The target is CdiIo1, a protein from Pseudomonadota. Its site spans several strands and nearby helical residues, mixing aromatic side chains with acidic and basic ones.

The target sequence, possibly one domain of the protein, is: MILDYEDDLEPVLELHCGDNSASSLAVVVEQPVWESIEKGIVNSFKFGGFVRVEVIRPKKSFVRQLSMKSLPGSFRINILTRSTNPKEEYLEWWGLDESPYRGMIKFGDDDFDSRTVCTDVSIAEAVFKELYETGDLDVGLSQMRSPWNLKP

The starting design is a 63-residue minibinder: MRSISAKQRQKVEDYAKEHGYDMFGIEPVGDLAIVRFYQNLVLKEVARFRIIGDDDLELLYSA

Structure prediction before any mutation:
Amino acid sequence: MILDYEDDLEPVLELHCGDNSASSLAVVVEQPVWESIEKGIVNSFKFGGFVRVEVIRPKKSFVRQLSMKSLPGSFRINILTRSTNPKEEYLEWWGLDESPYRGMIKFGDDDFDSRTVCTDVSIAEAVFKELYETGDLDVGLSQMRSPWNLKP
Amino acid sequence: MRSISAKQRQKVEDYAKEHGYDMFGIEPVGDLAIVRFYQNLVLKEVARFRIIGDDDLELLYSA
């Protein structure tokens, strides 16, 4: 009847981020404050770059890593999970089915469904904020899909 | 940001040749590589590999 002590602790996170505004090195920030994550998001969105937050604790979280990869003005979000289901180990953000854009779009050197490329940075801020505050995702998962098990 | 070595990329290229794909894109994500395979600009297969060291990839799932 012992409480799960790990569930009572704040999440332990690790931030990795970098951007193209200067030839600065990518940084690693242990136990970031929100302001560090938000600055990473804003800078990567403005200049291109990346933000990655790893969930060190709780080890039972569904999400183990949340990533944003950006070009100036656009980005993609993905998560790595702790799921043993092969269709759920990697999920990616998808926009609404009502998007007026269809087809493939080049993002960096690779092509992606245009609905997986986002231009609204507030979406990234909300997803990263949920992970920061709770150590996992719930609302943010509603926007994520498996590339192998897509829902129309 | 993690990158894919030339040996690992060659394994993806060999996979594409074996399956008749003419183009691919590799997205490294943590310890995984998500690879999208195309034929004539049409997405045909998405594979998930585990990145093993500097010289190997282990196919985990594809469809």

Every structure and binding effect described here is computed, not measured. Each step makes substitutions in the current lead, the best binder so far.

The first step combines M1N and L60Y. The binder's loop residue Met1 rests on target Phe50, while Leu60, in strand 4, has no steady partner. Predicted binding is stronger, and both substitutions are kept. Asn1 stays against Phe50 and Tyr60 hydrogen-bonds to target Glu89. That bond may help, though the two effects cannot be separated.

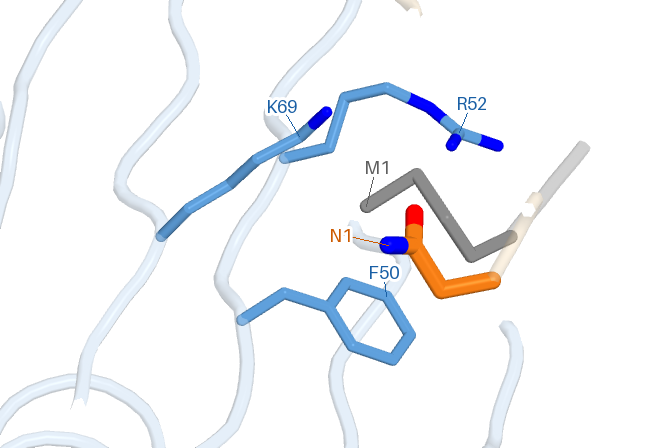
M1N is shown near target Phe50, Arg52 and Lys69, with the old side chain gray, the new one orange and target residues blue. Dashes in these pictures mark polar contacts in a single prediction; the description keeps to bonds found in a majority of the models.

Next come E27Y and Y38K. Binder Glu27, in strand 1, forms a salt bridge with target Arg76 and hydrogen bonds with Asn78 and Tyr90; Tyr38, in strand 2, touches target Met104. The variant scores far below the current lead and cannot be placed reliably. Losing the carboxylate's polar network is a plausible cause, as is losing the ring at 38.

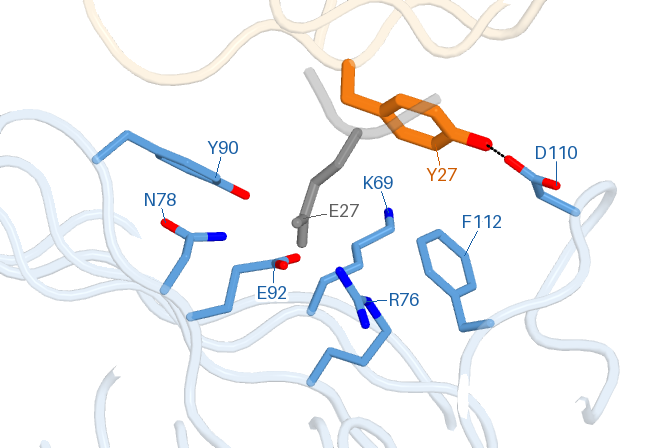
E27Y is shown with target Arg76, Asn78 and Tyr90.

E27Q alters the same glutamate, alongside P28W at a proline whose backbone hydrogen-bonds to target Lys69. Predicted affinity decreases sharply, and no dependable complex emerges. Glutamine keeps glutamate's shape, so the charge may matter, but the bulky tryptophan could equally be responsible.

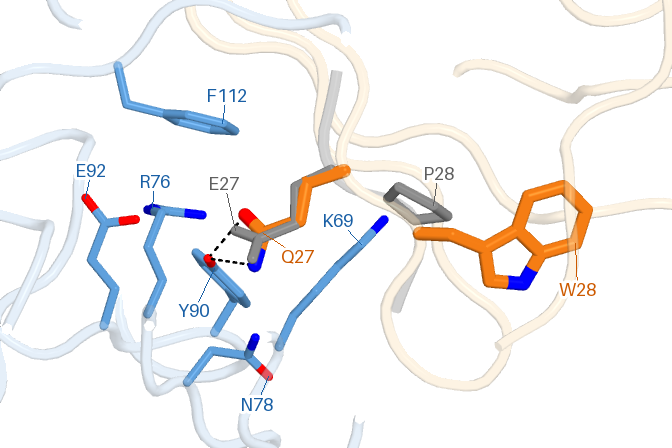
E27Q and P28W appear beside target Lys69, Arg76 and Tyr90.

F24L and L41S change peripheral binder residues: Phe24 in strand 1 grazes target Asp110 and Asp111, and loop residue Leu41 grazes target Tyr101 and Met104. Predicted binding is weaker. Leu24 keeps its light contact, while Ser41 has no steady partner. Binder Glu27 and Arg36 both lose contact with target Phe112, suggesting an indirect loosening.

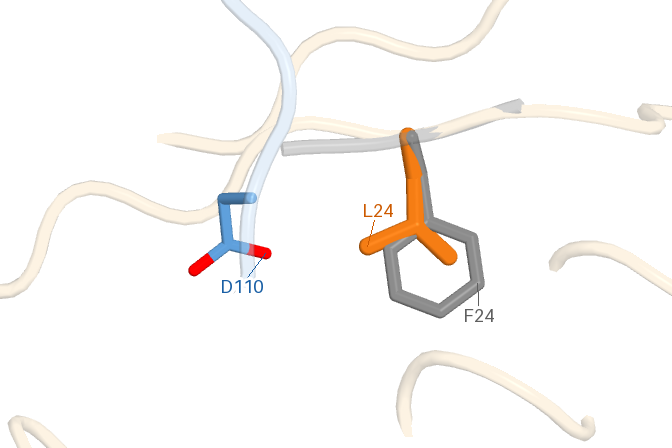
F24L is drawn with target Asp110.

The next step pairs R9M with Y60F. Binder Arg9, in the helix, bonds to the backbone of target Asp109 and pairs with Asp110, while Tyr60 bonds to target Glu89. By the model, this variant is far less likely to bind, and its placement is uncertain. Both substitutions remove groups that bond to acidic target residues, which probably explains the loss.

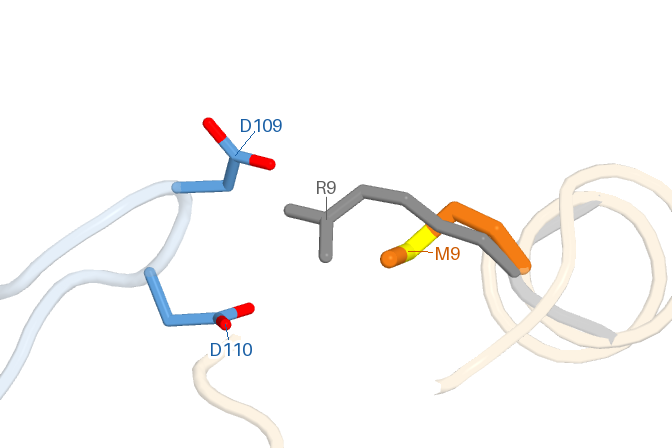
R9M is overlaid on the earlier pose, near target Asp109 and Asp110.

E27M and I34W replace the binder's partner for target Arg76 and a strand 2 isoleucine that lies against target Tyr90. Predicted binding is much weaker, with no trustworthy arrangement. Methionine cannot form the salt bridge, and tryptophan may crowd Tyr90.

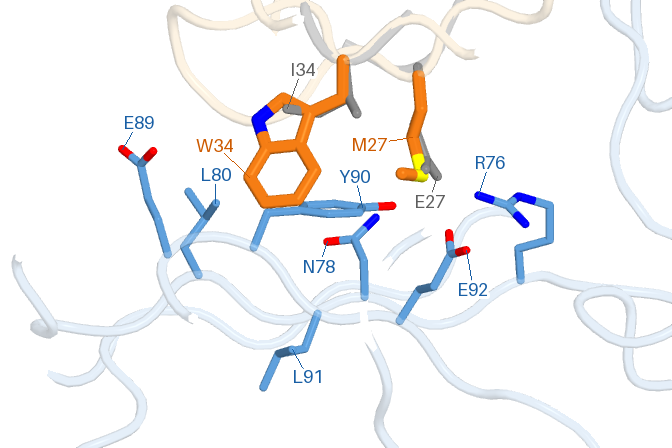
E27M and I34W are overlaid on the earlier pose, near target Arg76, Leu80 and Tyr90.

L32K and V46M follow. Binder Leu32, in strand 2, brushes target Leu80 and Glu89; Val46, in strand 3, sits against target Pro147 and Trp148. The pair scores far below the current lead. Met46 keeps valine's partners, while Lys32 touches Glu89 but approaches target Arg64. Repulsion between these positive charges may contribute, although a poorer methionine fit is also possible.

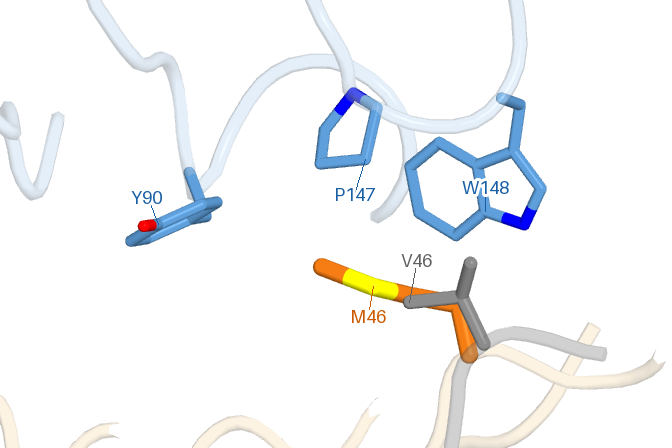
V46M is shown with target Tyr90, Pro147 and Trp148.

R9F and F24R exchange two binder side chains, the arginine bonded to target Asp109 and Asp110 and the phenylalanine skimming Asp110 and Asp111. Predicted affinity decreases greatly. The binder shifts: Arg24 forms a salt bridge with Asp111, but Phe9 has no steady contact and binder Ile26 loses its backbone bond to Asp110. The relocated charge apparently cannot replace the original arrangement.

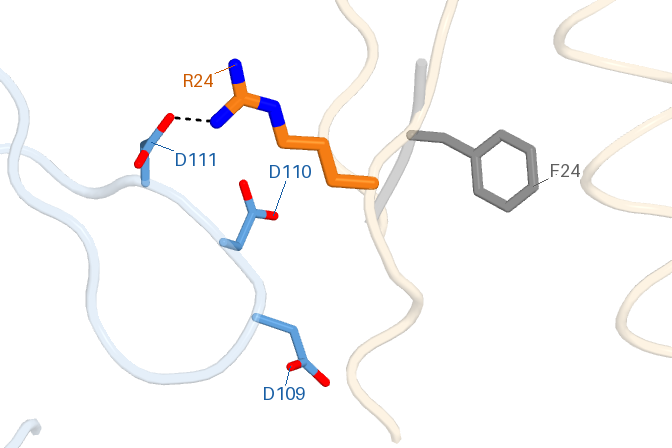
F24R appears near target Asp109, Asp110 and Asp111, with the old binder overlaid on the new pose.

Next are N1M and R48M. Binder Asn1 touches target Phe50, and Arg48, in strand 3, bonds to the backbone of target Pro86 and pairs with Glu89. This variant is less likely to bind, by the model. Met1 makes no steady contact, and Met48 trades polar bonds for packing against target Pro86 and Trp148. Either change could account for the decline.

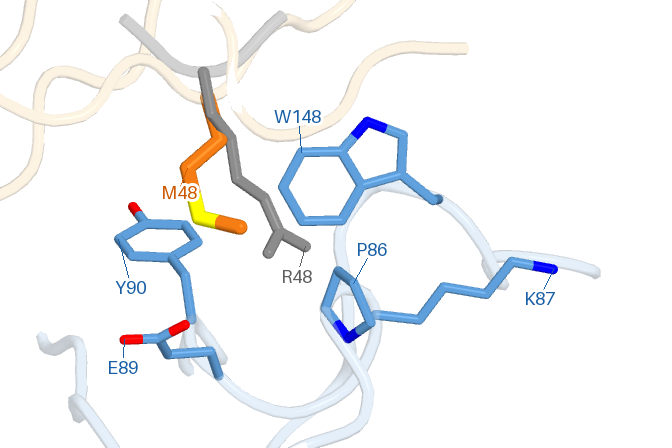
R48M is drawn with target Pro86, Glu89 and Trp148.

R9P and I34T alter the binder's contacts with target Asp109 and Asp110 and with target Tyr90, respectively. The result scores far below the current lead, and its binding geometry is unresolved. Proline removes the charge and may disrupt the helix, while threonine offers Tyr90 less nonpolar surface.

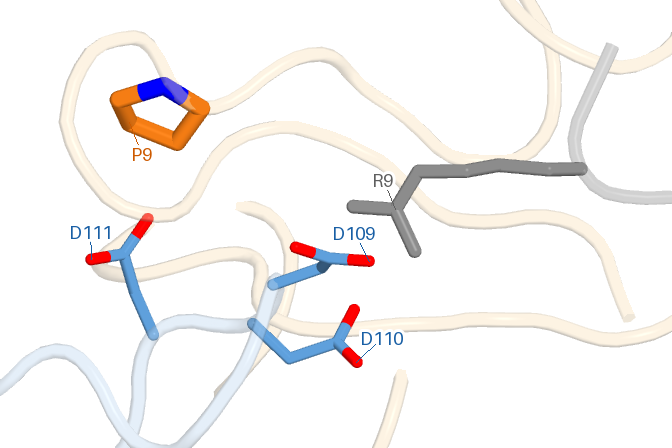
R9P is overlaid on the earlier pose, beside target Asp109, Asp110 and Asp111.

R48M returns, now with R36F. Binder Arg48 engages target Pro86 and Glu89; Arg36, in strand 2, pairs with target Glu92 and touches Phe112 and Pro147, close to target Arg76. Predicted affinity increases, and both substitutions enter the current lead. Phe36 lies against Glu92, Phe112 and Pro147, and Met48 against target Glu89 and Trp148. The ring plausibly preserves packing while relieving repulsion from Arg76. Since R48M also occurs in a lower-scoring pair, its own contribution remains unclear.

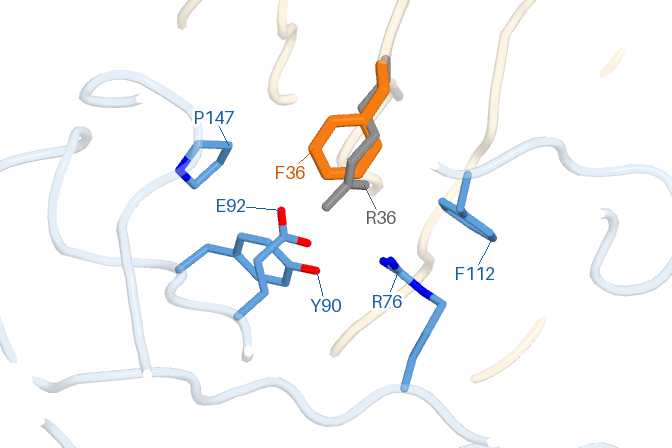
R36F is shown among target Arg76, Glu92, Phe112 and Pro147.

M48F changes that methionine beside target Glu89 and Trp148, and Y61R replaces a strand 4 tyrosine resting on target Pro86, Lys87 and Trp148. Predicted binding is about the same, so neither is kept. Phe48 meets target Glu89 and Tyr90, and Arg61 forms a salt bridge with Glu89. Lost contacts, including those to target Lys69, may offset these gains.

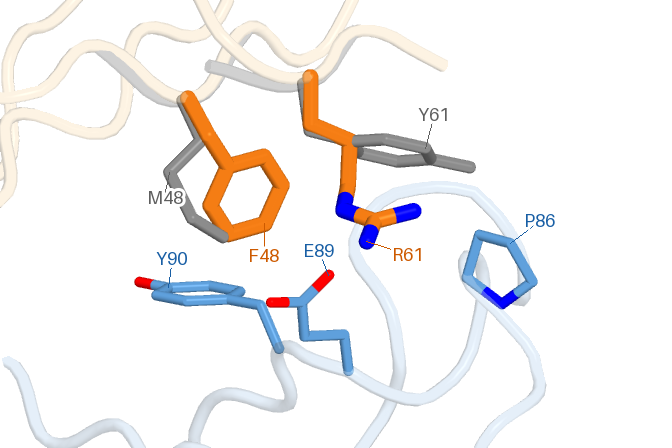
M48F and Y61R appear near target Pro86, Glu89 and Tyr90, with the old binder overlaid on the new pose.

F24I and A63S come next. Binder Phe24 now shares a backbone hydrogen bond with target Asp111, and terminal Ala63 just reaches target Trp148. The variant scores about level with the current lead, which stands. Both contacts persist, as seems reasonable for a main-chain bond and a marginal touch.

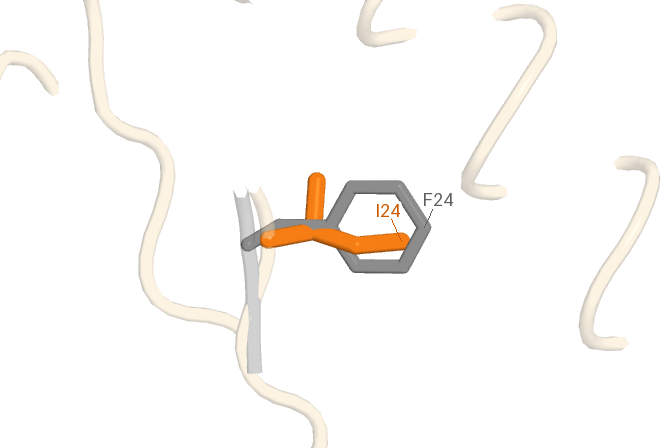
F24I is shown with no target residue close enough to draw.

I34V and F36Y are conservative changes where the binder meets target Tyr90 and the cluster of Glu92, Phe112 and Pro147. Predicted affinity is essentially unchanged, and the pair is set aside. Val34 still touches Tyr90; Tyr36 hydrogen-bonds to Tyr90 and Glu92 but leaves Pro147. The new bonds may merely repay the cost of taking a hydroxyl out of water.

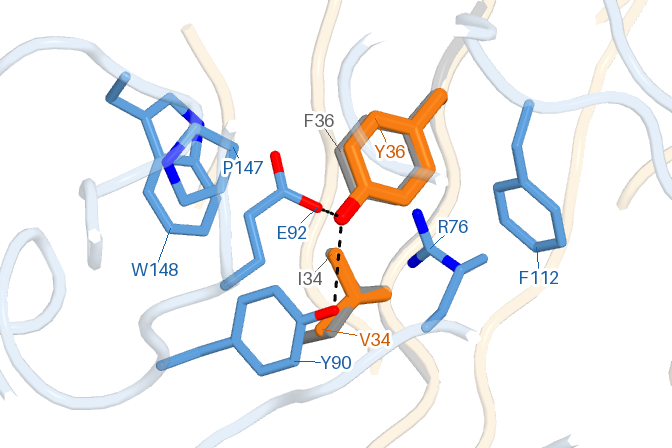
I34V and F36Y are drawn with target Tyr90, Glu92 and Phe112.

Another step combines G25A and D31E. Binder Gly25, in strand 1, scarcely reaches target Asp110, Asp111 and Phe112, and loop residue Asp31 has no steady partner. The variant scores above the current lead and replaces it. Ala25 nestles against Asp110 and Phe112, while Glu31 forms a salt bridge with target Arg64 despite nearby Glu89. One extra carbon at each position seems to close a gap, though either could supply the gain.

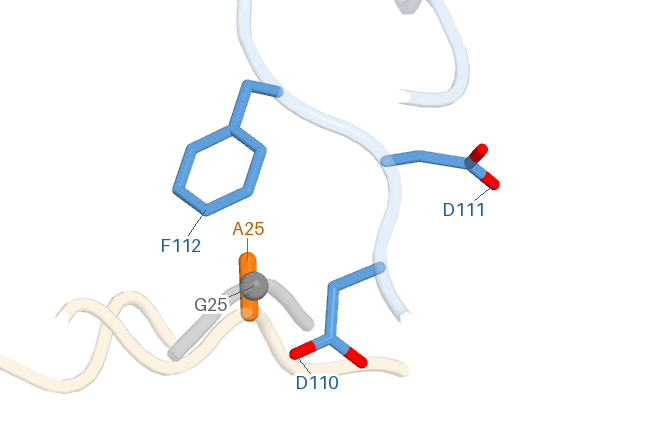
G25A is shown beside target Asp110, Asp111 and Phe112.

I34R and Y61E replace the binder isoleucine on target Tyr90 and the tyrosine on target Pro86, Lys87 and Trp148. Predicted binding is far weaker, and the model finds no reliable placement. Charges probably suit these packing sites poorly, although arginine at 61 is tolerated alongside M48F, so charge there is not always harmful.

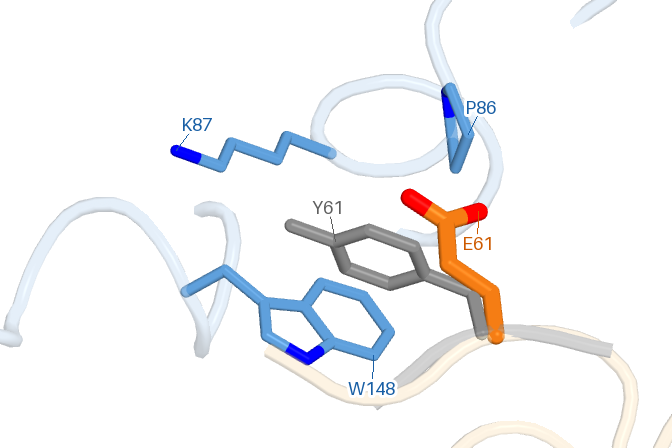
Y61E is overlaid on the earlier pose, near target Pro86, Lys87 and Trp148.

The best design carries M1N, G25A, D31E, R36F, R48M and L60Y. It scores far above the start, and its interface is predicted with confidence.

Its sequence is: NRSISAKQRQKVEDYAKEHGYDMFAIEPVGELAIVFFYQNLVLKEVAMFRIIGDDDLELYYSA

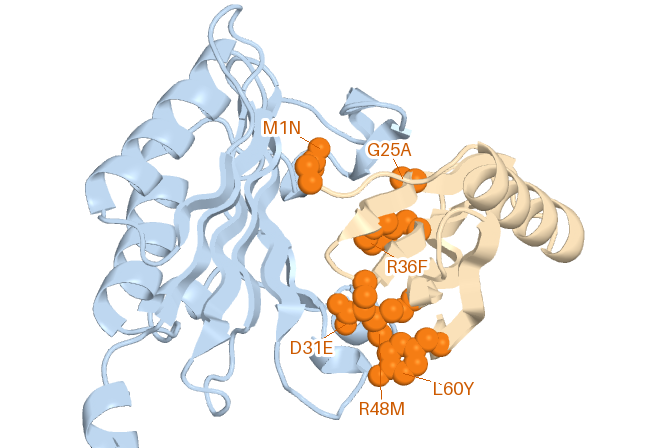
The whole complex shows the target in pale blue, the binder in pale orange and side chains that differ from the start as orange spheres.

The predictions favor a binder with nonpolar packing supported by well-placed charges. Binder Val29 and Ile34 cover target Tyr90, and a small Ala25 and an aromatic residue at 36 meet target Phe112. Binder Val46, Met48 and Tyr61 gather around target Trp148. The polar contacts call for arginine at binder position 9 facing target Asp110, glutamate at 27 facing target Lys69 and Arg76, glutamate at 31 reaching target Arg64, and tyrosine at 60 bonding to target Glu89.

Because the substitutions come in pairs, these individual preferences are inferences. Conservative changes at binder positions 34, 36 and 63 appear tolerated. The predictions argue against removing the binder's charges at 9 or 27, placing bulky or polar side chains at 34, and bringing positive charge close to target Arg64 or Arg76.